# Nanobody mutations at the interface with an ABC transporter domain-containing protein

Target, an ABC transporter domain-containing protein: MLSLREVHKARGQGSQRYSLVIPRLELRAGQQYALVGPSGCGKSTLLDILALVSVPDRVQRFDFATSAGEYDIAELWREGLQKQLADLRSRHLGYVLQTGGLLGYLDVQSNIGLSRKLLGLADDGTVGQLAEQLEIGDQLRKKPAALSVGQRQRVSCARALAHSPQLLLADEPTAALDPLNAGRVMQLLLTQAKKQNACCLIATHDETLARSAGLAVLRIECRRDADGGVTATLGEPN

Starting nanobody (numbered sequentially, not by an antibody scheme): DVQLQASGGGSVQAGGSLRLSCVASQNMSAKQQRGWYRQVPGSQRERVALIFMGDAEFAGSVEGRFTISRDNAKNSIYLQMNNLKPEDSAVYYCRAYQRSAYWGQGTQVTVSS

All structures and changes in binding were predicted computationally, not measured.

## CDR3 and the target's strands

With Y97F, the complex was predicted to be far more loosely bound than with the starting nanobody. In CDR3, Y97 lay against target strand residues D63, E70, Y71 and D72 and hydrogen-bonded to D63. Phenylalanine kept the packing but lacked the hydroxyl for that bond, which probably explained the loss. A new hydrogen bond from nanobody Q33 to the backbone of target D72 did not compensate, and the starting design remained the incumbent.

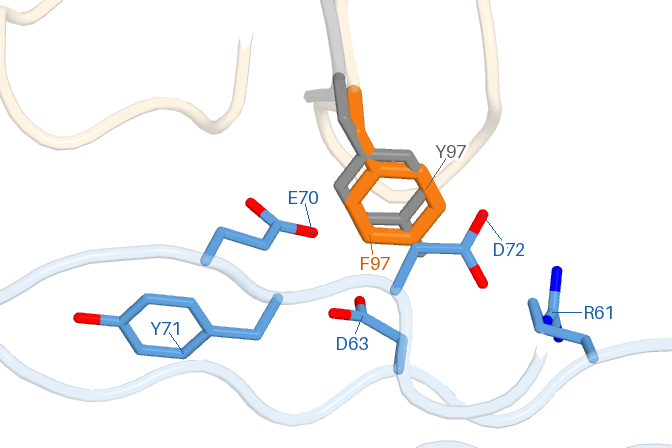
Y97F is shown with target R61, D63, E70, Y71 and D72, with the old side chain gray, the new one orange and target residues blue. These views use one predicted model apiece and draw its polar contacts as dashes; the text counts only contacts that most of the models share.

## CDR1, CDR2 and the target's helices

For Q33I/E57D, predicted binding went down. Isoleucine could not replace the hydrogen bond from CDR1 residue Q33 to target E75, while in CDR2 the shorter D57 still bonded to target Q84 but left L81. Nanobody Y37 also lost its hydrogen bond to target E75, and nanobody R95 its salt bridge to target D72. Disruption of this polar network may have outweighed new bonds from nanobody Q32 and R34 to the target's E70 backbone. Neither mutation was kept from this mutant.

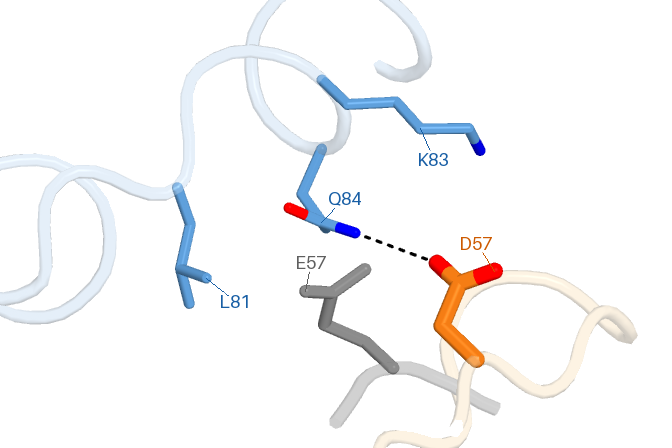
E57D is shown with target L81, K83 and Q84.

In the M53L mutant, the modelled interaction with the target was weakened. M53 in CDR2 reached target Y71, L88 and R91, whereas leucine retained only Y71. Both side chains are hydrophobic, so the longer, more flexible methionine probably fitted this surface better. The incumbent was unchanged.

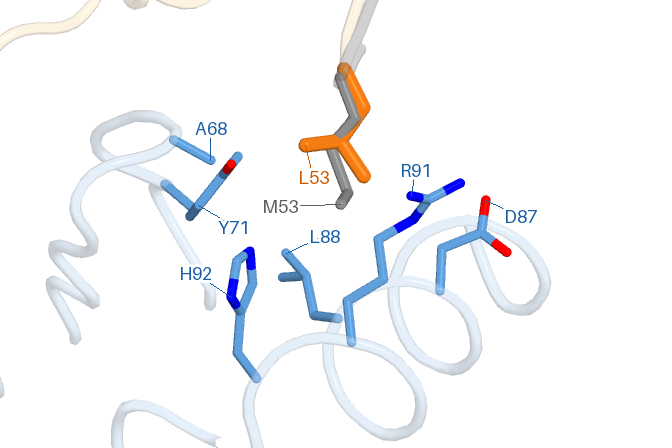
M53L is shown among target residues including Y71, L88 and R91.

For F52V/E57D, the computed call was better binding, and this mutant became the incumbent. In CDR2, valine kept the phenylalanine's contacts with target Y71, L76 and Q84 but gave up L88, and D57 rested on target L81 without the hydrogen bond to Q84. Nanobody Q33 gained packing and a backbone hydrogen bond at target D72, and nanobody L50 met target E75, although nanobody M53 left target R91. Smaller side chains may have let their neighbours settle closer, but neither mutation could be credited alone.

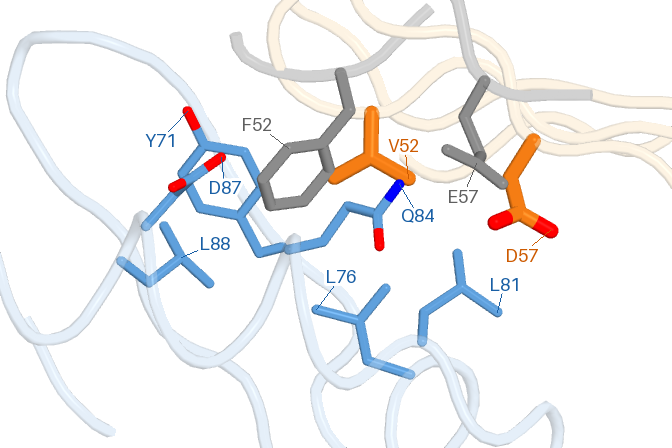
F52V/E57D is shown with target Y71, L76, L81, Q84, D87 and L88.

The D55T mutant showed essentially unchanged predicted binding and was not carried forward. D55 in CDR2 formed a salt bridge with target K83 but also sat near the like charge of target D87. Neutral threonine only grazed these residues and Q84, so the lost attraction and the relieved repulsion may have cancelled.

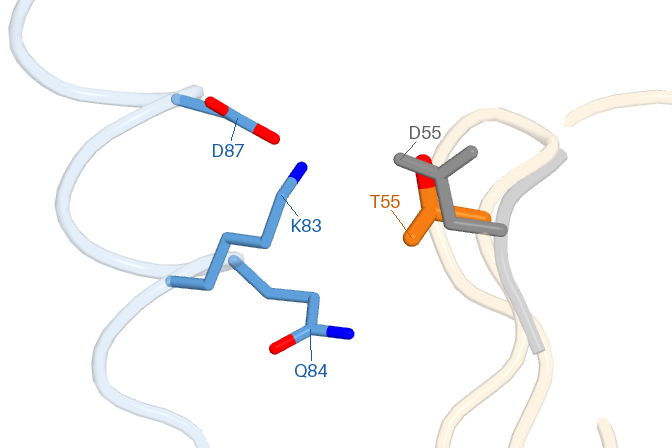
D55T is shown with target K83, Q84 and D87.

## The CDR1 and CDR3 flanks

Our calculations indicated that K31T favored complex formation, and it joined F52V/E57D in the incumbent. K31 in CDR1 had leaned on target loop residue A68, whereas threonine made no lasting contact. Nanobody Q32 now lay against target Y71, and framework residue R47 lost its contact with target L81. A small adjustment of CDR1 may have helped, but the contacts at position 31 did not themselves explain the gain.

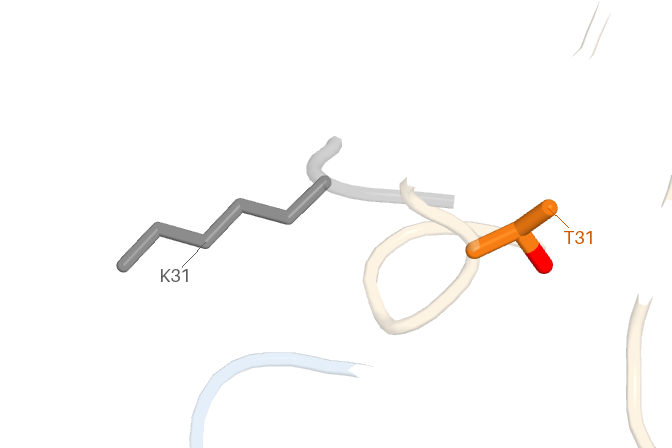
K31T is shown with the previous nanobody superimposed on the new pose and no target residue near enough to draw.

With R99H, the modelled complex seemed about as tightly bound as the incumbent's. Both residues at this CDR3 position made backbone hydrogen bonds with target R61 and E70. Histidine replaced the arginine's salt bridge to E70 with a hydrogen bond and packing, which suggested that a full positive charge was dispensable here. R99 was retained.

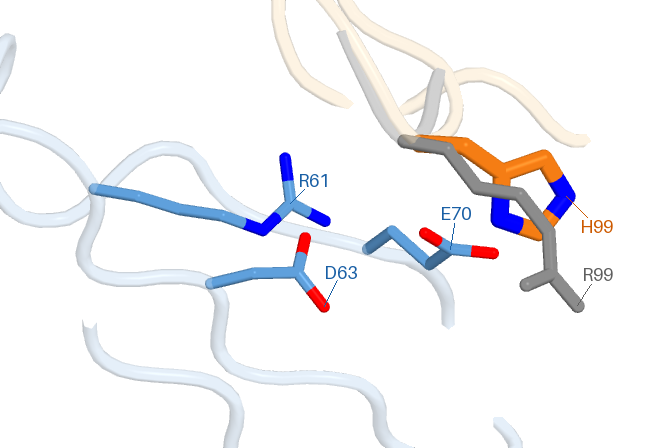
R99H is shown with target R61, D63 and E70.

## CDR2 and CDR3 across the helices and strands

For L50P/Y97F, predicted binding fell sharply, and the incumbent stood. L50 in CDR2 had covered target E75, E79 and L81, but proline reached only L81. Nanobody R47 exchanged its salt bridge and packing with target E79 for a hydrogen bond to that residue's backbone. F97 again lacked the bond to target D63. Because Y97F alone had been very costly in the starting design, the proline's share of the loss was uncertain.

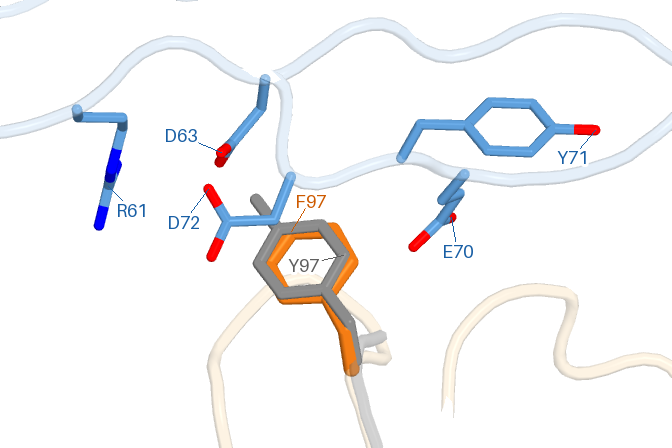
Y97F is shown with target R61, D63, E70, Y71 and D72.

In the Q98E/S100T mutant, the computed interaction was roughly preserved. CDR3 position 98 only brushed target E70 as either glutamine or glutamate, and T100 lost the serine's glancing contact with target R61. Both side chains were probably too peripheral to matter much, even with a negative charge added near an acidic residue. Neither mutation was adopted.

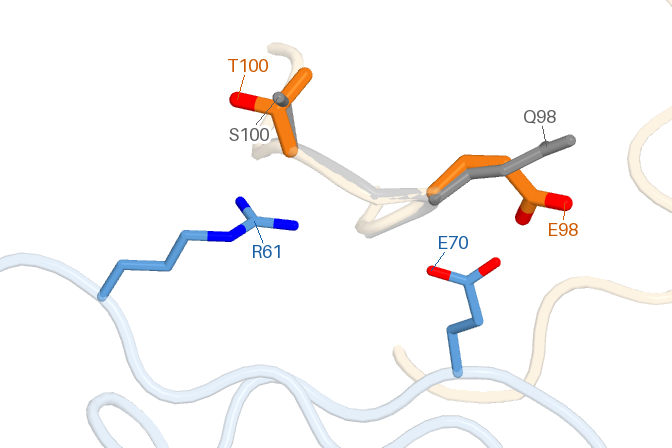
Q98E/S100T is shown with target R61 and E70.

For M53F/Y97R, the prediction was far worse binding, and the pair was discarded. In the incumbent, M53 lay against target Y71, Q84, D87 and L88, while Y97 covered the strands and bonded to target D63. The mutant could not be placed reliably on the target, so its contacts offered no explanation. Arginine may have been a poor substitute for the aromatic ring, though the rigid phenylalanine at 53 could also have contributed.

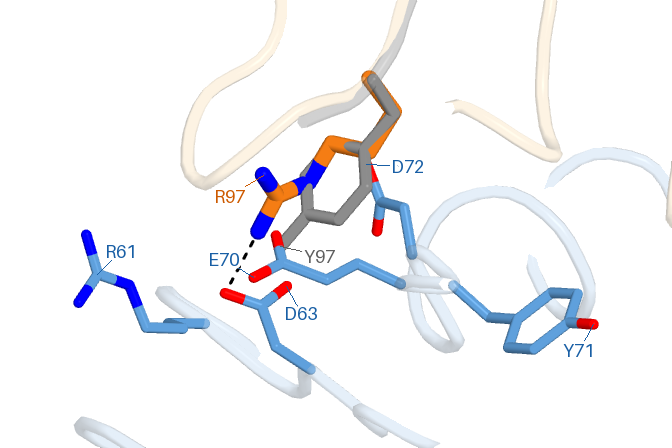
Y97R is shown with target R61, D63, E70, Y71 and D72.

The L50H/D57I mutant showed greatly reduced predicted binding and was set aside. Histidine only skimmed target E75, losing the leucine's packing across E75, E79 and L81, whereas I57 touched target L81 as aspartate had. Nanobody V52 shifted from target Y71 and L76 to L81. This suggested poorer seating of CDR2 on the helices, without separating the two mutations.

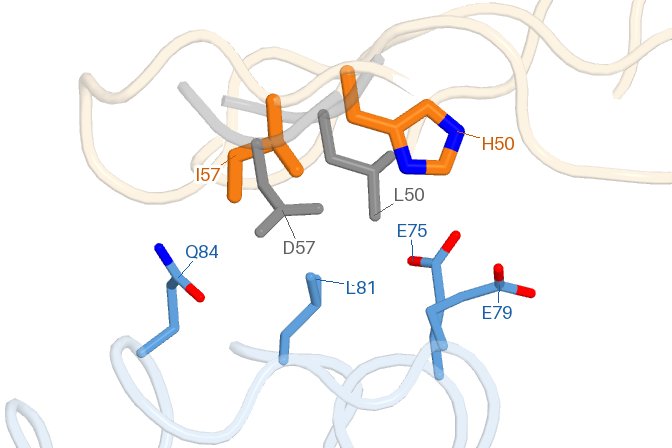
L50H/D57I is shown with target E75, E79, L81 and Q84.

Our calculations indicated that Y97S strongly disfavored complex formation, so Y97 stayed. Serine touched target D72 and hydrogen-bonded to E75, but no longer reached D63, E70 or Y71. Nanobody R99 also lost its backbone bond with target E70, and nanobody D55 its salt bridge to target K83. Taken with Y97F, this implied that the site needed both a hydroxyl and a ring to hold it near target D63.

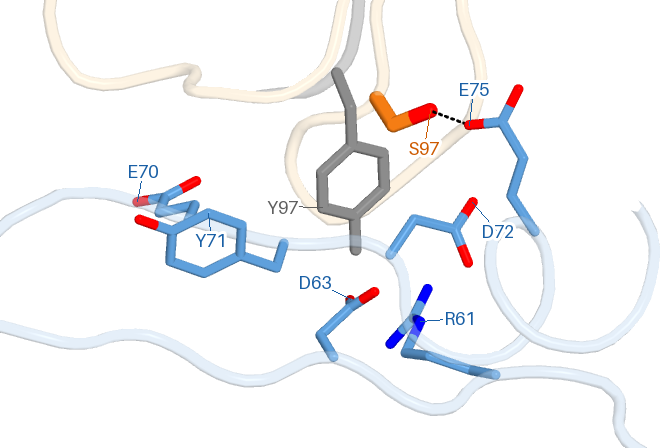
Y97S is shown with target R61, D63, E70, Y71, D72 and E75.

With V52M/Y97R, the complex was expected to be far more loosely bound, and the incumbent was kept. No dependable binding geometry emerged to show what replaced the valine's packing against target Y71, L76 and Q84 or the tyrosine's contacts with the strands. The similar result for M53F/Y97R pointed to the shared arginine, although Y97R was never examined alone.

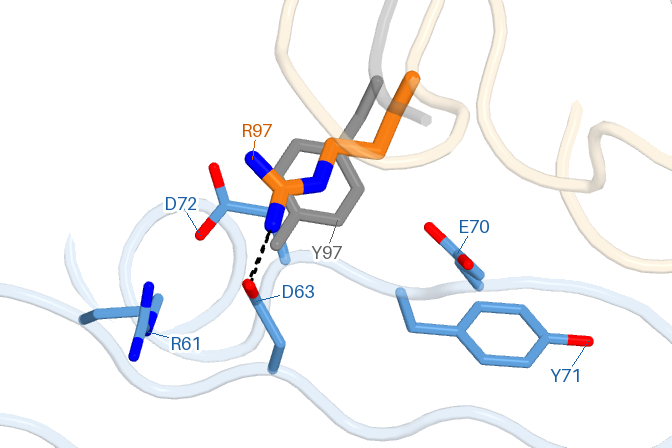
Y97R is shown beside target R61, D63, E70, Y71 and D72.

## CDR1 near the target loop and CDR2 near target L76

For A30W/V52T, predicted binding went down, and neither mutation was retained. A30 in CDR1 lay at the fringe of target A68 and G69, and even the bulky tryptophan only grazed G69. T52 kept target Y71 and Q84 but lost L76. Threonine resembles valine in shape, so its polar hydroxyl may have suited this hydrophobic patch less well, though an effect of W30 could not be excluded.

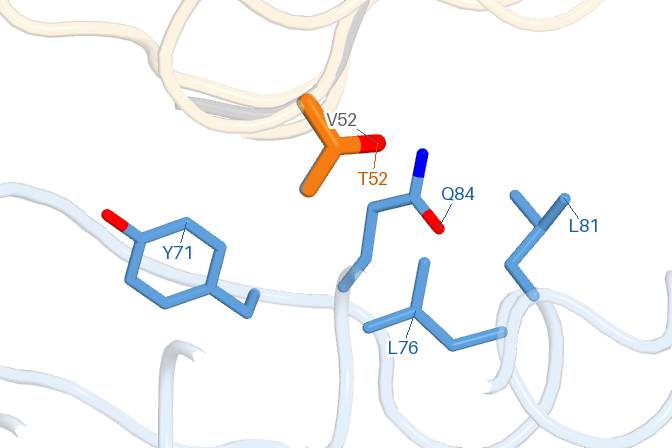
V52T is shown with target Y71, L76, L81 and Q84.

In the A30N mutant, the modelled interaction was essentially preserved. Like alanine, asparagine made only marginal contact with target A68 and G69, and its amide apparently found no useful partner. The incumbent kept A30.

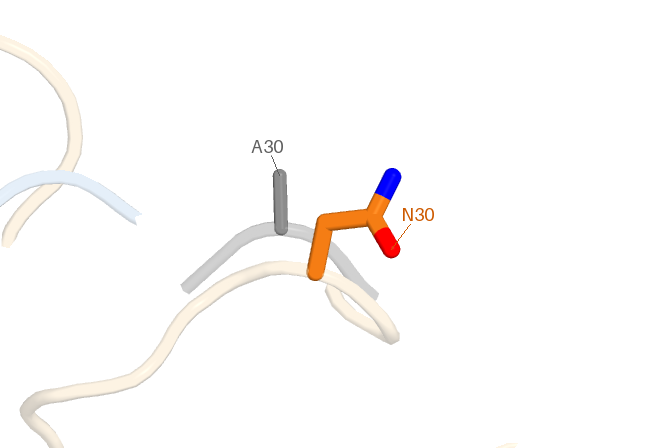
A30N is shown with no target residue near enough to draw.

## The interface as a whole

The best design carried K31T/F52V/E57D, had a confidently modelled interface, and was predicted to bind better than the starting nanobody.

Final sequence: DVQLQASGGGSVQAGGSLRLSCVASQNMSATQQRGWYRQVPGSQRERVALIVMGDADFAGSVEGRFTISRDNAKNSIYLQMNNLKPEDSAVYYCRAYQRSAYWGQGTQVTVSS

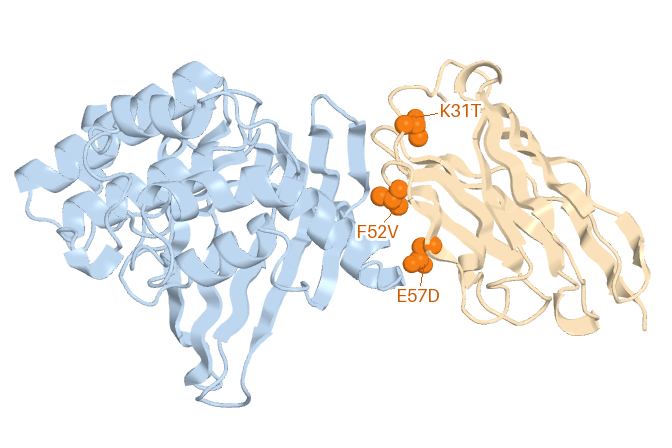
The final complex is shown with the target pale blue, the nanobody pale orange and side chains that differ from the start as orange spheres.

The predictions most clearly favored tyrosine at nanobody position 97, with its ring on the target's strands and its hydroxyl bonded to target D63. Every mutant that replaced it fared far worse. The favored designs also met the target's acidic D72, E75 and E79 with hydrogen-bond donors and positive charges, supplied by nanobody Q33, Y37, R47 and R95. Of these, only Q33 was mutated, and never alone.

Against the target's helices, the predictions favored hydrophobic CDR2 side chains: leucine at 50, methionine at 53, and valine at 52, the last introduced together with aspartate at 57. Threonine was preferred to lysine at nanobody position 31, whereas A30N, D55T, R99H and Q98E/S100T made little difference. Besides replacing Y97, the calculations argued against leucine at 53 and, on the less direct evidence of double mutants, against proline or histidine at 50, threonine at 52 and isoleucine at 33.